# Design review: a nanobody against a T9SS type A sorting domain-containing protein

The target is a T9SS type A sorting domain-containing protein from Verrucomicrobiota.

Target sequence: MKHSLLKTLAILILAGSSIGTAAAEGPLPFEVKVGDQAATHKAGEPFAQIEKPVAADAGISIGNKAEMTIINVHKTAADGVTPDQSAQTAIIILQGTNAGKLDQTMDKQKLSPGKYLLSISSGENTATIKFEVK

Starting nanobody, numbered sequentially from its first residue: EVQLVESGGGLVQPGGSLRLSCAASGSISGINMMAWYRQAPGKGRELVAGIFNGRYIVYADSVKGRFTISRDNAKNTLYLQMNSLRPEDTAVYYCAFVNFGTSPYGMDKYWGQGTLVTVSS

In silico complex, binder last:
Amino acid sequence: MKHSLLKTLAILILAGSSIGTAAAEGPLPFEVKVGDQAATHKAGEPFAQIEKPVAADAGISIGNKAEMTIINVHKTAADGVTPDQSAQTAIIILQGTNAGKLDQTMDKQKLSPGKYLLSISSGENTATIKFEVK
Amino acid sequence: EVQLVESGGGLVQPGGSLRLSCAASGSISGINMMAWYRQAPGKGRELVAGIFNGRYIVYADSVKGRFTISRDNAKNTLYLQMNSLRPEDTAVYYCAFVNFGTSPYGMDKYWGQGTLVTVSS
């Protein structure tokens, strides 16, 4: 597991893309809003975050101009940062738009209450934020 | 760890066709996106086509109706059939396999070294 993360970091750096550790700890390369909340990064935190729980159908908006934005939503362990390897990922594709909703997954599944990560790839930029669904 | 090798690029006249292949070796456990990207001179790398969760297919608007992504699970190979090629399709094409959401840092993305497609008269 850790060796895969290190390989990913090296590959993305060589290709000019952001990966794992570096992307998770840096400032957001674009604004991310979920519901009425903007994601903020607090010093010492591994990810930017949405402070208050959101509805399972909350809106998402991305402050990056790109033809296509890929959003992965993955439930985490109780720590709010470690992905739950037993949970299915939900994928949201924003094509021709920078806005959508959490319930617009390709599988048409609604998110259950719990802690999650949003992993966003938009153009050449990536971001990961943590949030909670009520 | 996944290693990806692209092939099938070359020089072709406008209106021609090429078929790109991407052979994967190593474990693809946890990979939930298989895609082709391209990078033209002076531009950023852009998604051309992707297969998500082994079933959902997406194309960039610029290639819809001309390009077809497919895979051969028995050979761990991803394909891009490119028809009706235009000069603006000239780029280095990269295969990418992505593990979204199972990495402790949000994603693992594996790239090939790229294959050059030149569309010129």
């Amino acid at each position: 597991m850790k060796h895969s993360l290190l390989k990913t970091l090296a590959i993305l750096i060589l290709a000019g893309s952001s990966i794992g550790t570096a992307a998770a700890e840096g400032p957001l390369p674009f604004e991310v809003k979920v519901g009425d909340q903007a994601a903020t990064h607090k010093a010492g935190e591994p990810f930017a975050q949405i402070e208050k729980p959101v509805a399972a159908d909350a809106g998402i908006s991305i402050g990056n101009k790109a033809e296509m934005t890929i959003i992965n939503v993955h439930k985490t362990a109780a720590d709010g940062v470690t992905p739950d390897q037993s949970a299915q990922t939900a994928i949201i594709i924003l094509q021709g738009t920078n806005a959508g909703k959490l319930d617009q997954t390709m599988d048409k599944q609604k998110l259950s209450p719990g802690k999650y990560l949003l992993s966003i790839s938009s153009g050449e930029n990536t971001a990961t934020i943590k949030f909670e669904v009520k | 760890e996944v290693q990806l090798v692209e092939s099938g690029g070359g020089l072709v006249q406008p209106g021609g066709s090429l078929r790109l292949s991407c052979a994967a070796s190593g474990s693809i456990s946890g990979i939930n996106m298989m895609a082709w990207y391209r990078q033209a001179p002076g531009k950023g790398r852009e998604l051309v086509a992707g297969i998500f969760n082994g079933r959902y297919i997406v194309y960039a608007d610029s290639v819809k109706g001309r390009f077809t992504i497919s895979r051969d699970n028995a050979k761990n190979t991803l394909y891009l059939q490119m028809n009706s090629l235009r000069p603006e399709d000239t780029a280095v094409y990269y295969c990418a396999f992505v593990n979204f959401g199972t990495s402790p840092y949000g994603m693992d993305k594996y790239w090939g070294q790229g294959t050059l497609v030149t569309v010129s008269s």

The structures here are computed, and each change in binding is a prediction rather than a measurement.

## F52→R / Y110→R

This trial puts arginine at two binder positions, F52 in CDR2 and Y110 in CDR3. The pair is predicted to bind much more weakly than the starting design, which stays the reference. In the reference, F52 lies against the target's I70, I91 and I93, while Y110 has no lasting contact with the target. With both arginines in place, the model no longer settles on a reliable placement at either position. A likely reason is that a charged side chain suits that isoleucine cluster poorly, but the two substitutions are not separated, so neither can be blamed alone.

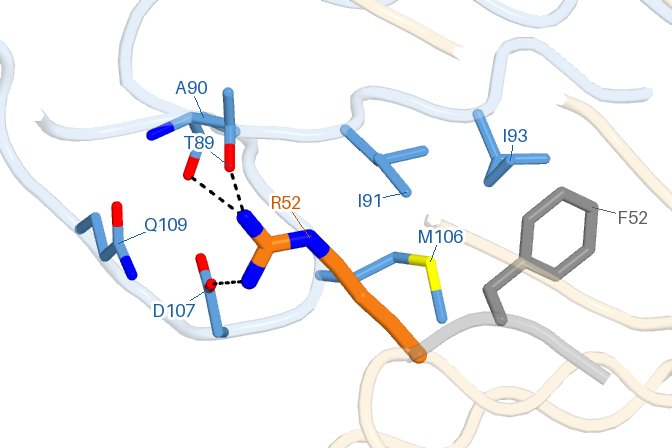
Close-up of F52→R near target residues T89, I91, I93, M106 and D107, with the old side chain in gray, the new one in orange and the target's residues in blue. In every panel, a dashed line is a polar contact in that particular model; the text counts only contacts that most of the models share.

## P104→W

Here the proline at position 104 of CDR3 becomes tryptophan. Predicted affinity is about the same, and the starting design remains the reference. P104 only brushes the target's F47, V81 and P83, whereas W104 settles firmly against V81. The larger aromatic surface finds a hydrophobic partner, yet this brings no computed gain. Perhaps one added contact of this kind is too little to matter.

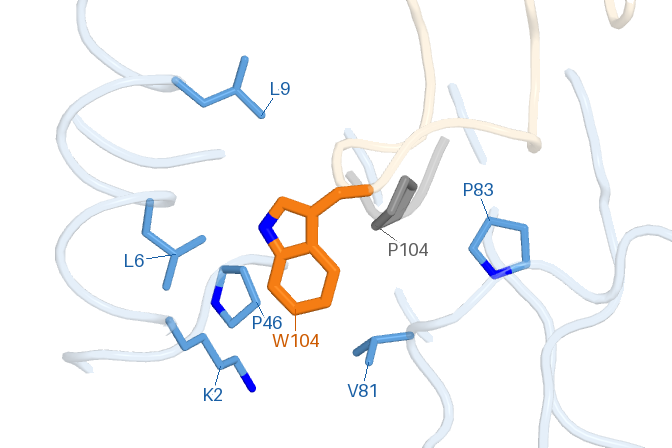
Close-up of P104→W, with target residues P46, V81 and P83 among those drawn.

## F100→D

F100, in the middle of CDR3, is replaced by aspartate. The substitution is expected to reduce affinity, and the starting design is kept. F100 rests its ring against the target's I70 and N72. D100 touches T89 instead, and the whole pose shifts: binder N32 loses its hydrogen bond to T89, while the backbone of binder D61 gains one to E67. The probable cause is the exchange of a large aromatic side chain for a small charged one, which gives up the contact with I70.

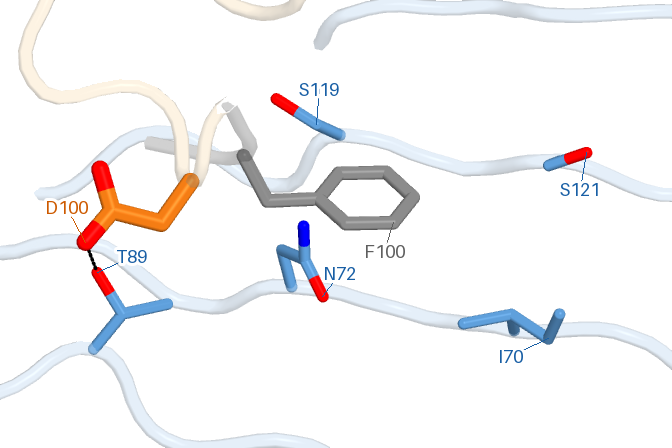
Close-up of F100→D, with target residues I70, N72, T89, S119 and S121 drawn.

## N32→D

In CDR1, N32 becomes aspartate, a change of charge with almost no change of size. Computed binding hardly moves, so the reference is unchanged. N32 hydrogen-bonds to the target's T89, and D32 keeps no lasting contact. The pose adjusts, with the backbone of binder F100 now bonding to S119 and binder M107 reaching I120. These new contacts may make up for the lost one, which would mean the bond to T89 is not essential.

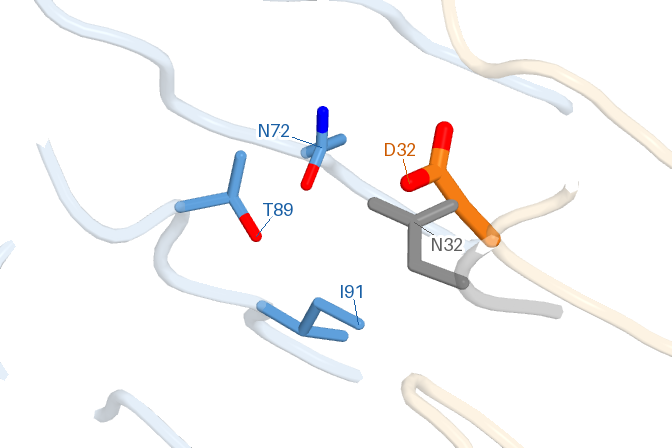
Close-up of N32→D, with target residues N72, T89 and I91 drawn.

## N53→G

N53 in CDR2 is cut back to glycine, which removes its side chain. The modelled interface is neither better nor worse overall, and the starting design stays in place. N53 makes only light contact with the target's T89, I91 and D107, and G53 makes no lasting contact. The pose shifts, the bond from binder N32 to T89 disappears, and binder R45 comes to rest against E124. The small effect is understandable if the asparagine contributes little to begin with.

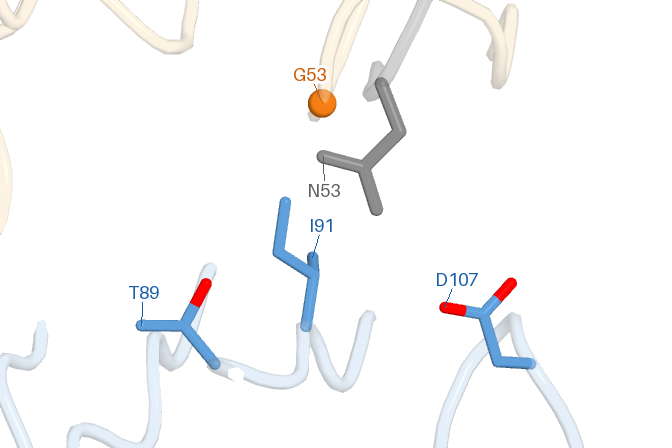
Close-up of N53→G, with target residues T89, I91 and D107 drawn.

## Y59→I / F100→N

This trial pairs isoleucine at Y59, in CDR2, with asparagine at F100, in CDR3. The double mutant is predicted to bind more weakly, and the starting design remains the reference. The backbone of Y59 hydrogen-bonds to the target's Q95, and I59 merely grazes that residue. N100 gives up I70 and N72 for T89, much as D100 does, and binder N32 again loses its bond to T89. The loss of the aromatic ring at position 100 is a plausible contributor, since F100→D alone also lowers predicted affinity, but the share owed to Y59→I is unknown.

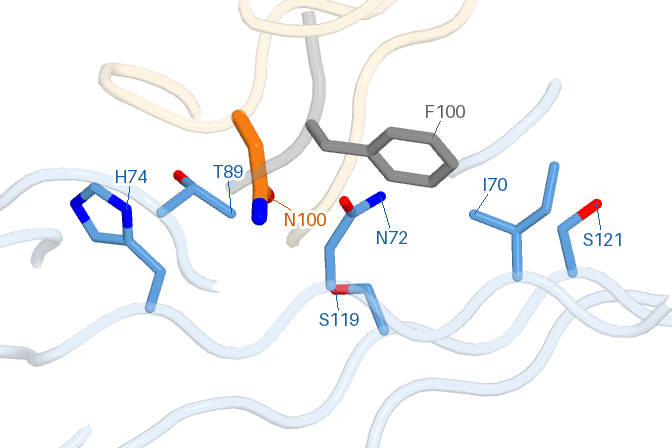
Close-up of F100→N, with target residues I70, N72, H74, T89, S119 and S121 drawn.

## T102→V

T102, in CDR3, becomes valine, similar in size but without the hydroxyl. Predicted affinity stays level, and the reference does not change. The backbone of T102 hydrogen-bonds to the target's Q85; V102 loses that bond and just skims P83. The pose moves, and the bond between binder N32 and T89 goes too. That such losses cost so little suggests that position 102 adds little to the reference interface as threonine.

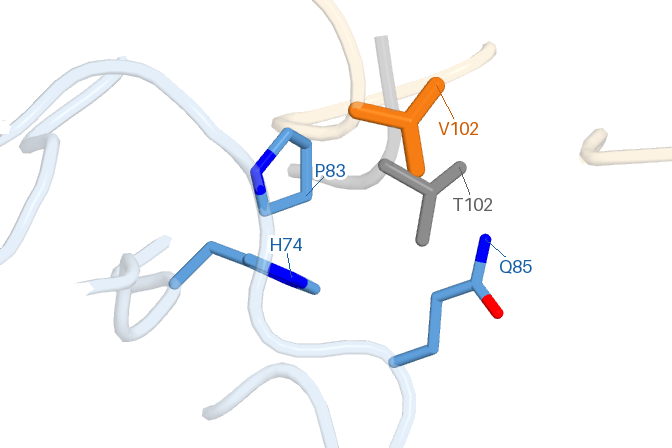
Close-up of T102→V, with target residues H74, P83 and Q85 drawn.

## Y56→K / D108→T

Lysine replaces Y56 in CDR2, and threonine replaces D108 in CDR3. Together they are expected to weaken binding, so the starting design is retained. Y56 lies against the target's M106 and D107. K56 still touches M106 and hydrogen-bonds to its backbone, but it no longer rests on D107. Position 108 has no lasting target contact before or after. The pose shifts and binder N32 loses its bond to T89. A lysine near an aspartate looks reasonable on charge, so the contacts do not really explain this result, and the two substitutions cannot be told apart.

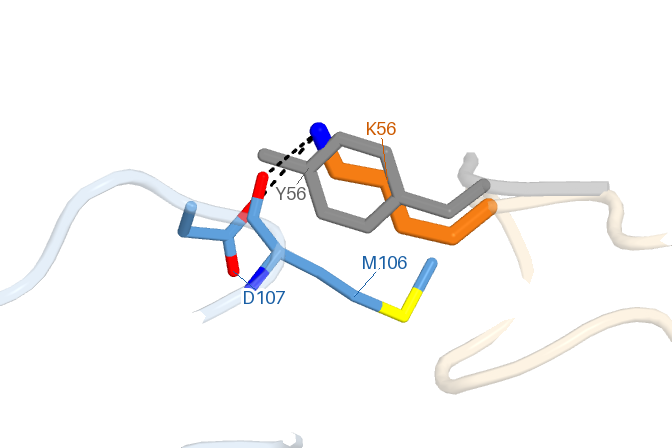
Close-up of Y56→K, with target residues M106 and D107 drawn.

## V58→I

V58, in CDR2, gains one carbon as isoleucine. Computed binding is essentially unchanged, and the starting design remains the reference. Both side chains sit against the target's M68 and I93, although the pose shifts somewhat. One greasy side chain replaces another and keeps the same partners, which fits the flat result.

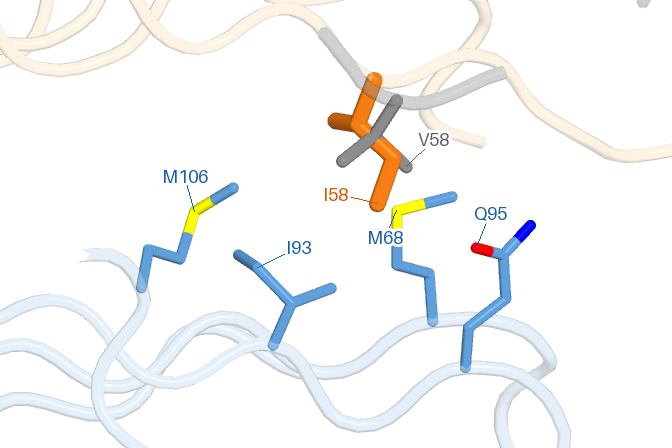
Close-up of V58→I, with target residues M68, I93, Q95 and M106 drawn.

## F100→Y / G101→Y

Two neighbouring CDR3 residues, F100 and G101, both become tyrosine. The pair leaves predicted affinity about where it was, and the reference stands. Y100 keeps N72 on the target and adds S119, but gives up I70. G101 only grazes the target's N72, H74, P83 and T89, while Y101 lies squarely against H74. The pose shifts, and binder V58 reaches M106. Tyrosine retains an aromatic ring at position 100, which may be why this pair avoids the drop seen with aspartate, though Y101 could also be compensating.

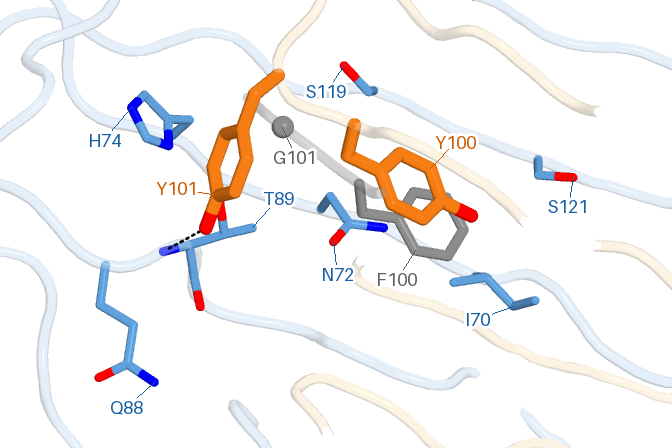
Close-up of F100→Y / G101→Y, with target residues I70, N72, H74, T89, S119 and S121 among those drawn.

## K109→W

Near the end of CDR3, K109 becomes tryptophan. The substitution is predicted to make no real difference, and the starting design is kept. K109 lightly touches the target's S121, and W109 rests against it more fully. Elsewhere, binder M107 gains I120 and the backbone of binder D61 bonds to E67. These additions bring no computed benefit, and the contacts do not show why.

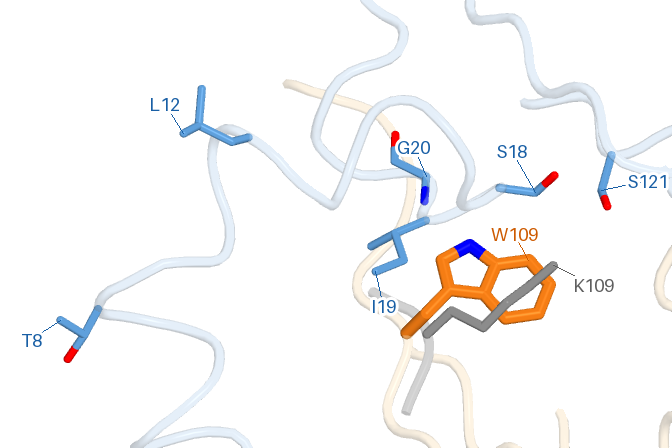
Close-up of K109→W, with target residues T8, L12, I19 and S121 among those drawn.

## T102→Y / Y105→R

Two CDR3 positions change together: T102 to tyrosine and Y105 to arginine. The pair is expected to enhance affinity, and this design becomes the reference. Y102 keeps the backbone bond to the target's Q85, and its side chain adds contacts with H74, Q85 and T89 and a hydrogen bond to the backbone of A87. Y105 only skims L5, G20 and F47, whereas R105 lies against A22. The larger, aromatic and polar side chain at 102 is the likelier source of the gain because it adds more contacts, but no trial isolates it from R105.

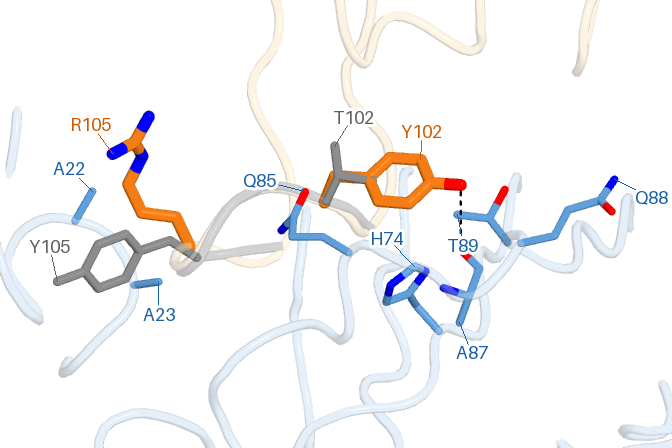
Close-up of T102→Y / Y105→R, with target residues A22, H74, Q85, A87 and T89 among those drawn.

## F100→Y / M107→K

On the new reference, F100 becomes tyrosine and M107, also in CDR3, becomes lysine. Predicted affinity is much lower, and the reference keeps F100 and M107. F100 here touches the target's I70, N72 and S119, with a backbone bond to N72; Y100 holds only N72. M107 lies against S119, S121 and T126, and K107 has no lasting contact. The shifted pose also costs binder L47 its contact with I70, and the backbones of binder G101 and Y102 their bonds to H74 and Q85. Since F100→Y is tolerated earlier beside G101→Y, suspicion falls on the charged lysine, without proof.

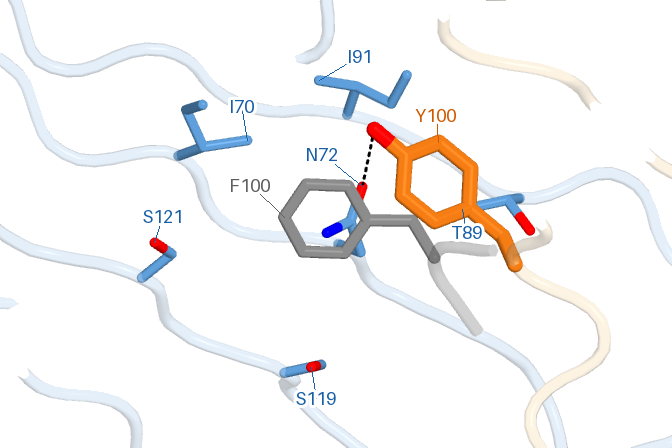
Close-up of F100→Y, with target residues I70, N72, T89, I91, S119 and S121 drawn.

## V58→R

V58 in CDR2 is replaced by arginine, a much longer, positively charged side chain. The modelled interface improves, and V58→R joins T102→Y / Y105→R in the reference. V58 touches the target's M68 and I93, and R58 keeps only I93. Binder D61 exchanges its hydrogen bond to Q95 for contact with E67. The listed contacts do not account for the gain by themselves; one possibility is that a positive charge eases a neighbourhood where acidic D61 sits close to the target's acidic E67.

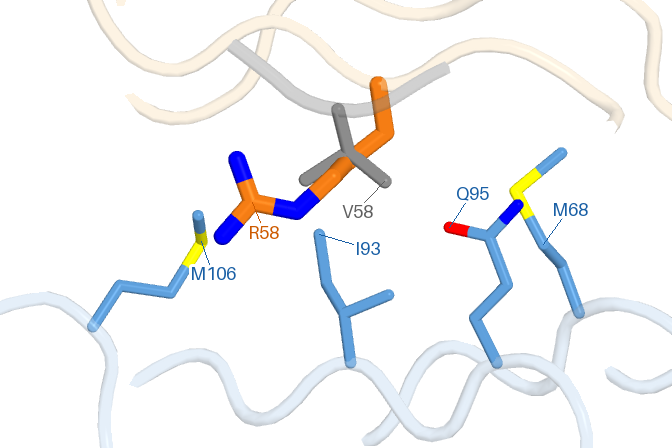
Close-up of V58→R, with target residues M68, I93, Q95 and M106 drawn.

## Y110→L

Y110, late in CDR3, becomes leucine. Computed binding goes down, and the reference is unchanged. Neither side chain has a lasting contact with the target, so any effect must be indirect. The pose shifts: binder F100 loses I70 and S119, and binder N32 loses T89, while binder F52 reaches M106, binder N53 reaches I91 and the backbone of binder S103 bonds to T128. Losing the tyrosine may disturb the way CDR3 presents F100.

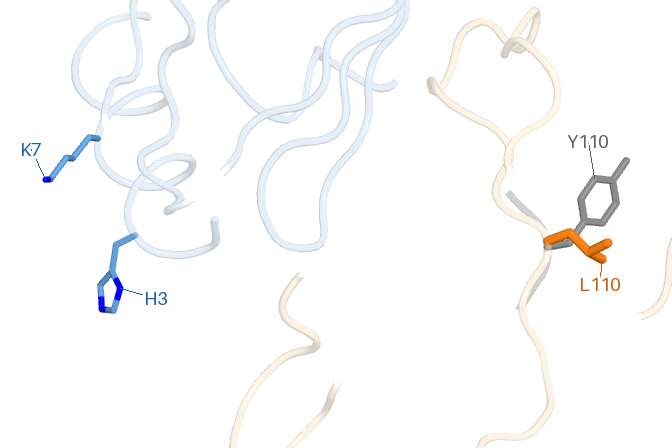
Close-up of Y110→L, with target residues H3 and K7 drawn.

## N53→W

N53 in CDR2 becomes tryptophan, the opposite in size to the earlier glycine. The design is predicted to bind more tightly, and it becomes the reference. N53 hydrogen-bonds to the target's D107, whereas W53 lies against I70, N72 and I91. Binder Y37 now bonds to the backbone of G123, binder Y56 reaches I93 and binder R58 reaches M68. In exchange, binder N32 loses T89, binder L47 loses I70, and Y56 loses its bond to the backbone of M106. The broad aromatic surface over the two isoleucines probably outweighs these losses.

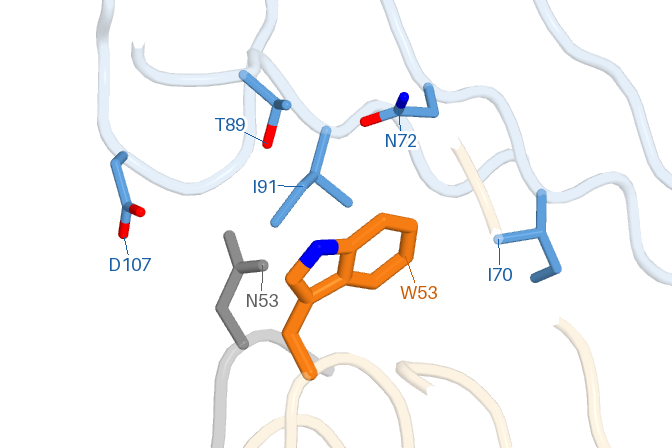
Close-up of N53→W, with target residues I70, N72, T89, I91 and D107 drawn.

## The best design

The best design carries N53→W, V58→R, T102→Y and Y105→R. Its predicted affinity is much higher than that of the starting nanobody, and the model is confident in its interface.

Best design: EVQLVESGGGLVQPGGSLRLSCAASGSISGINMMAWYRQAPGKGRELVAGIFWGRYIRYADSVKGRFTISRDNAKNTLYLQMNSLRPEDTAVYYCAFVNFGYSPRGMDKYWGQGTLVTVSS

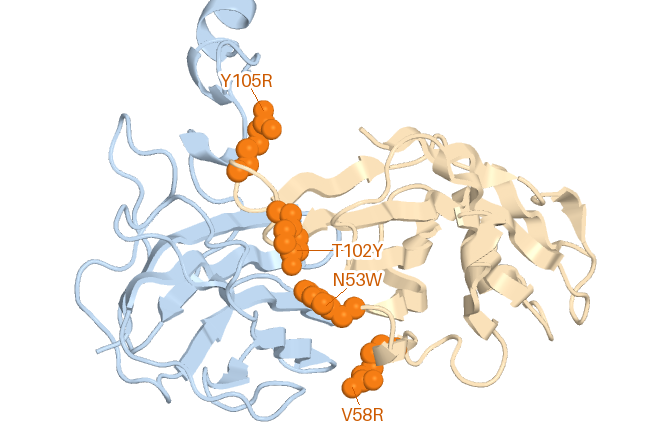
The whole complex, with the target in pale blue, the binder in pale orange and the side chains that differ from the start as orange spheres.

## What this target wants from a binder

The predictions favor a broad hydrophobic and aromatic surface laid over the target's strands, around I70, I91 and I93, with polar contacts around it. Binder position 53 does best with a large aromatic: tryptophan raises computed binding, while glycine is no worse than asparagine. Position 100 favors an aromatic ring. Phenylalanine is the safest choice, tyrosine is tolerated in one pairing, and aspartate is predicted to weaken binding.

F52 and M107 are best left hydrophobic, touching the isoleucines and the S119 to T126 stretch respectively. The evidence is that F52→R and M107→K each appear in a pair with a large predicted loss, so the blame is shared. Y56 deserves the same caution, since lysine there lowers predicted affinity only in company with D108→T.

Position 58 favors arginine over valine, and isoleucine brings nothing extra. Tyrosine at 102 looks useful beside H74 and Q85, but its gain comes together with R105. Y110 is worth keeping even though it does not touch the target, because leucine alone lowers predicted affinity.

The N32 bond to T89 seems dispensable, as the best design lacks it. The main things to avoid are small or charged side chains facing the isoleucines, and the assumption that an extra contact, such as those made by W104 or W109, will by itself improve predicted binding.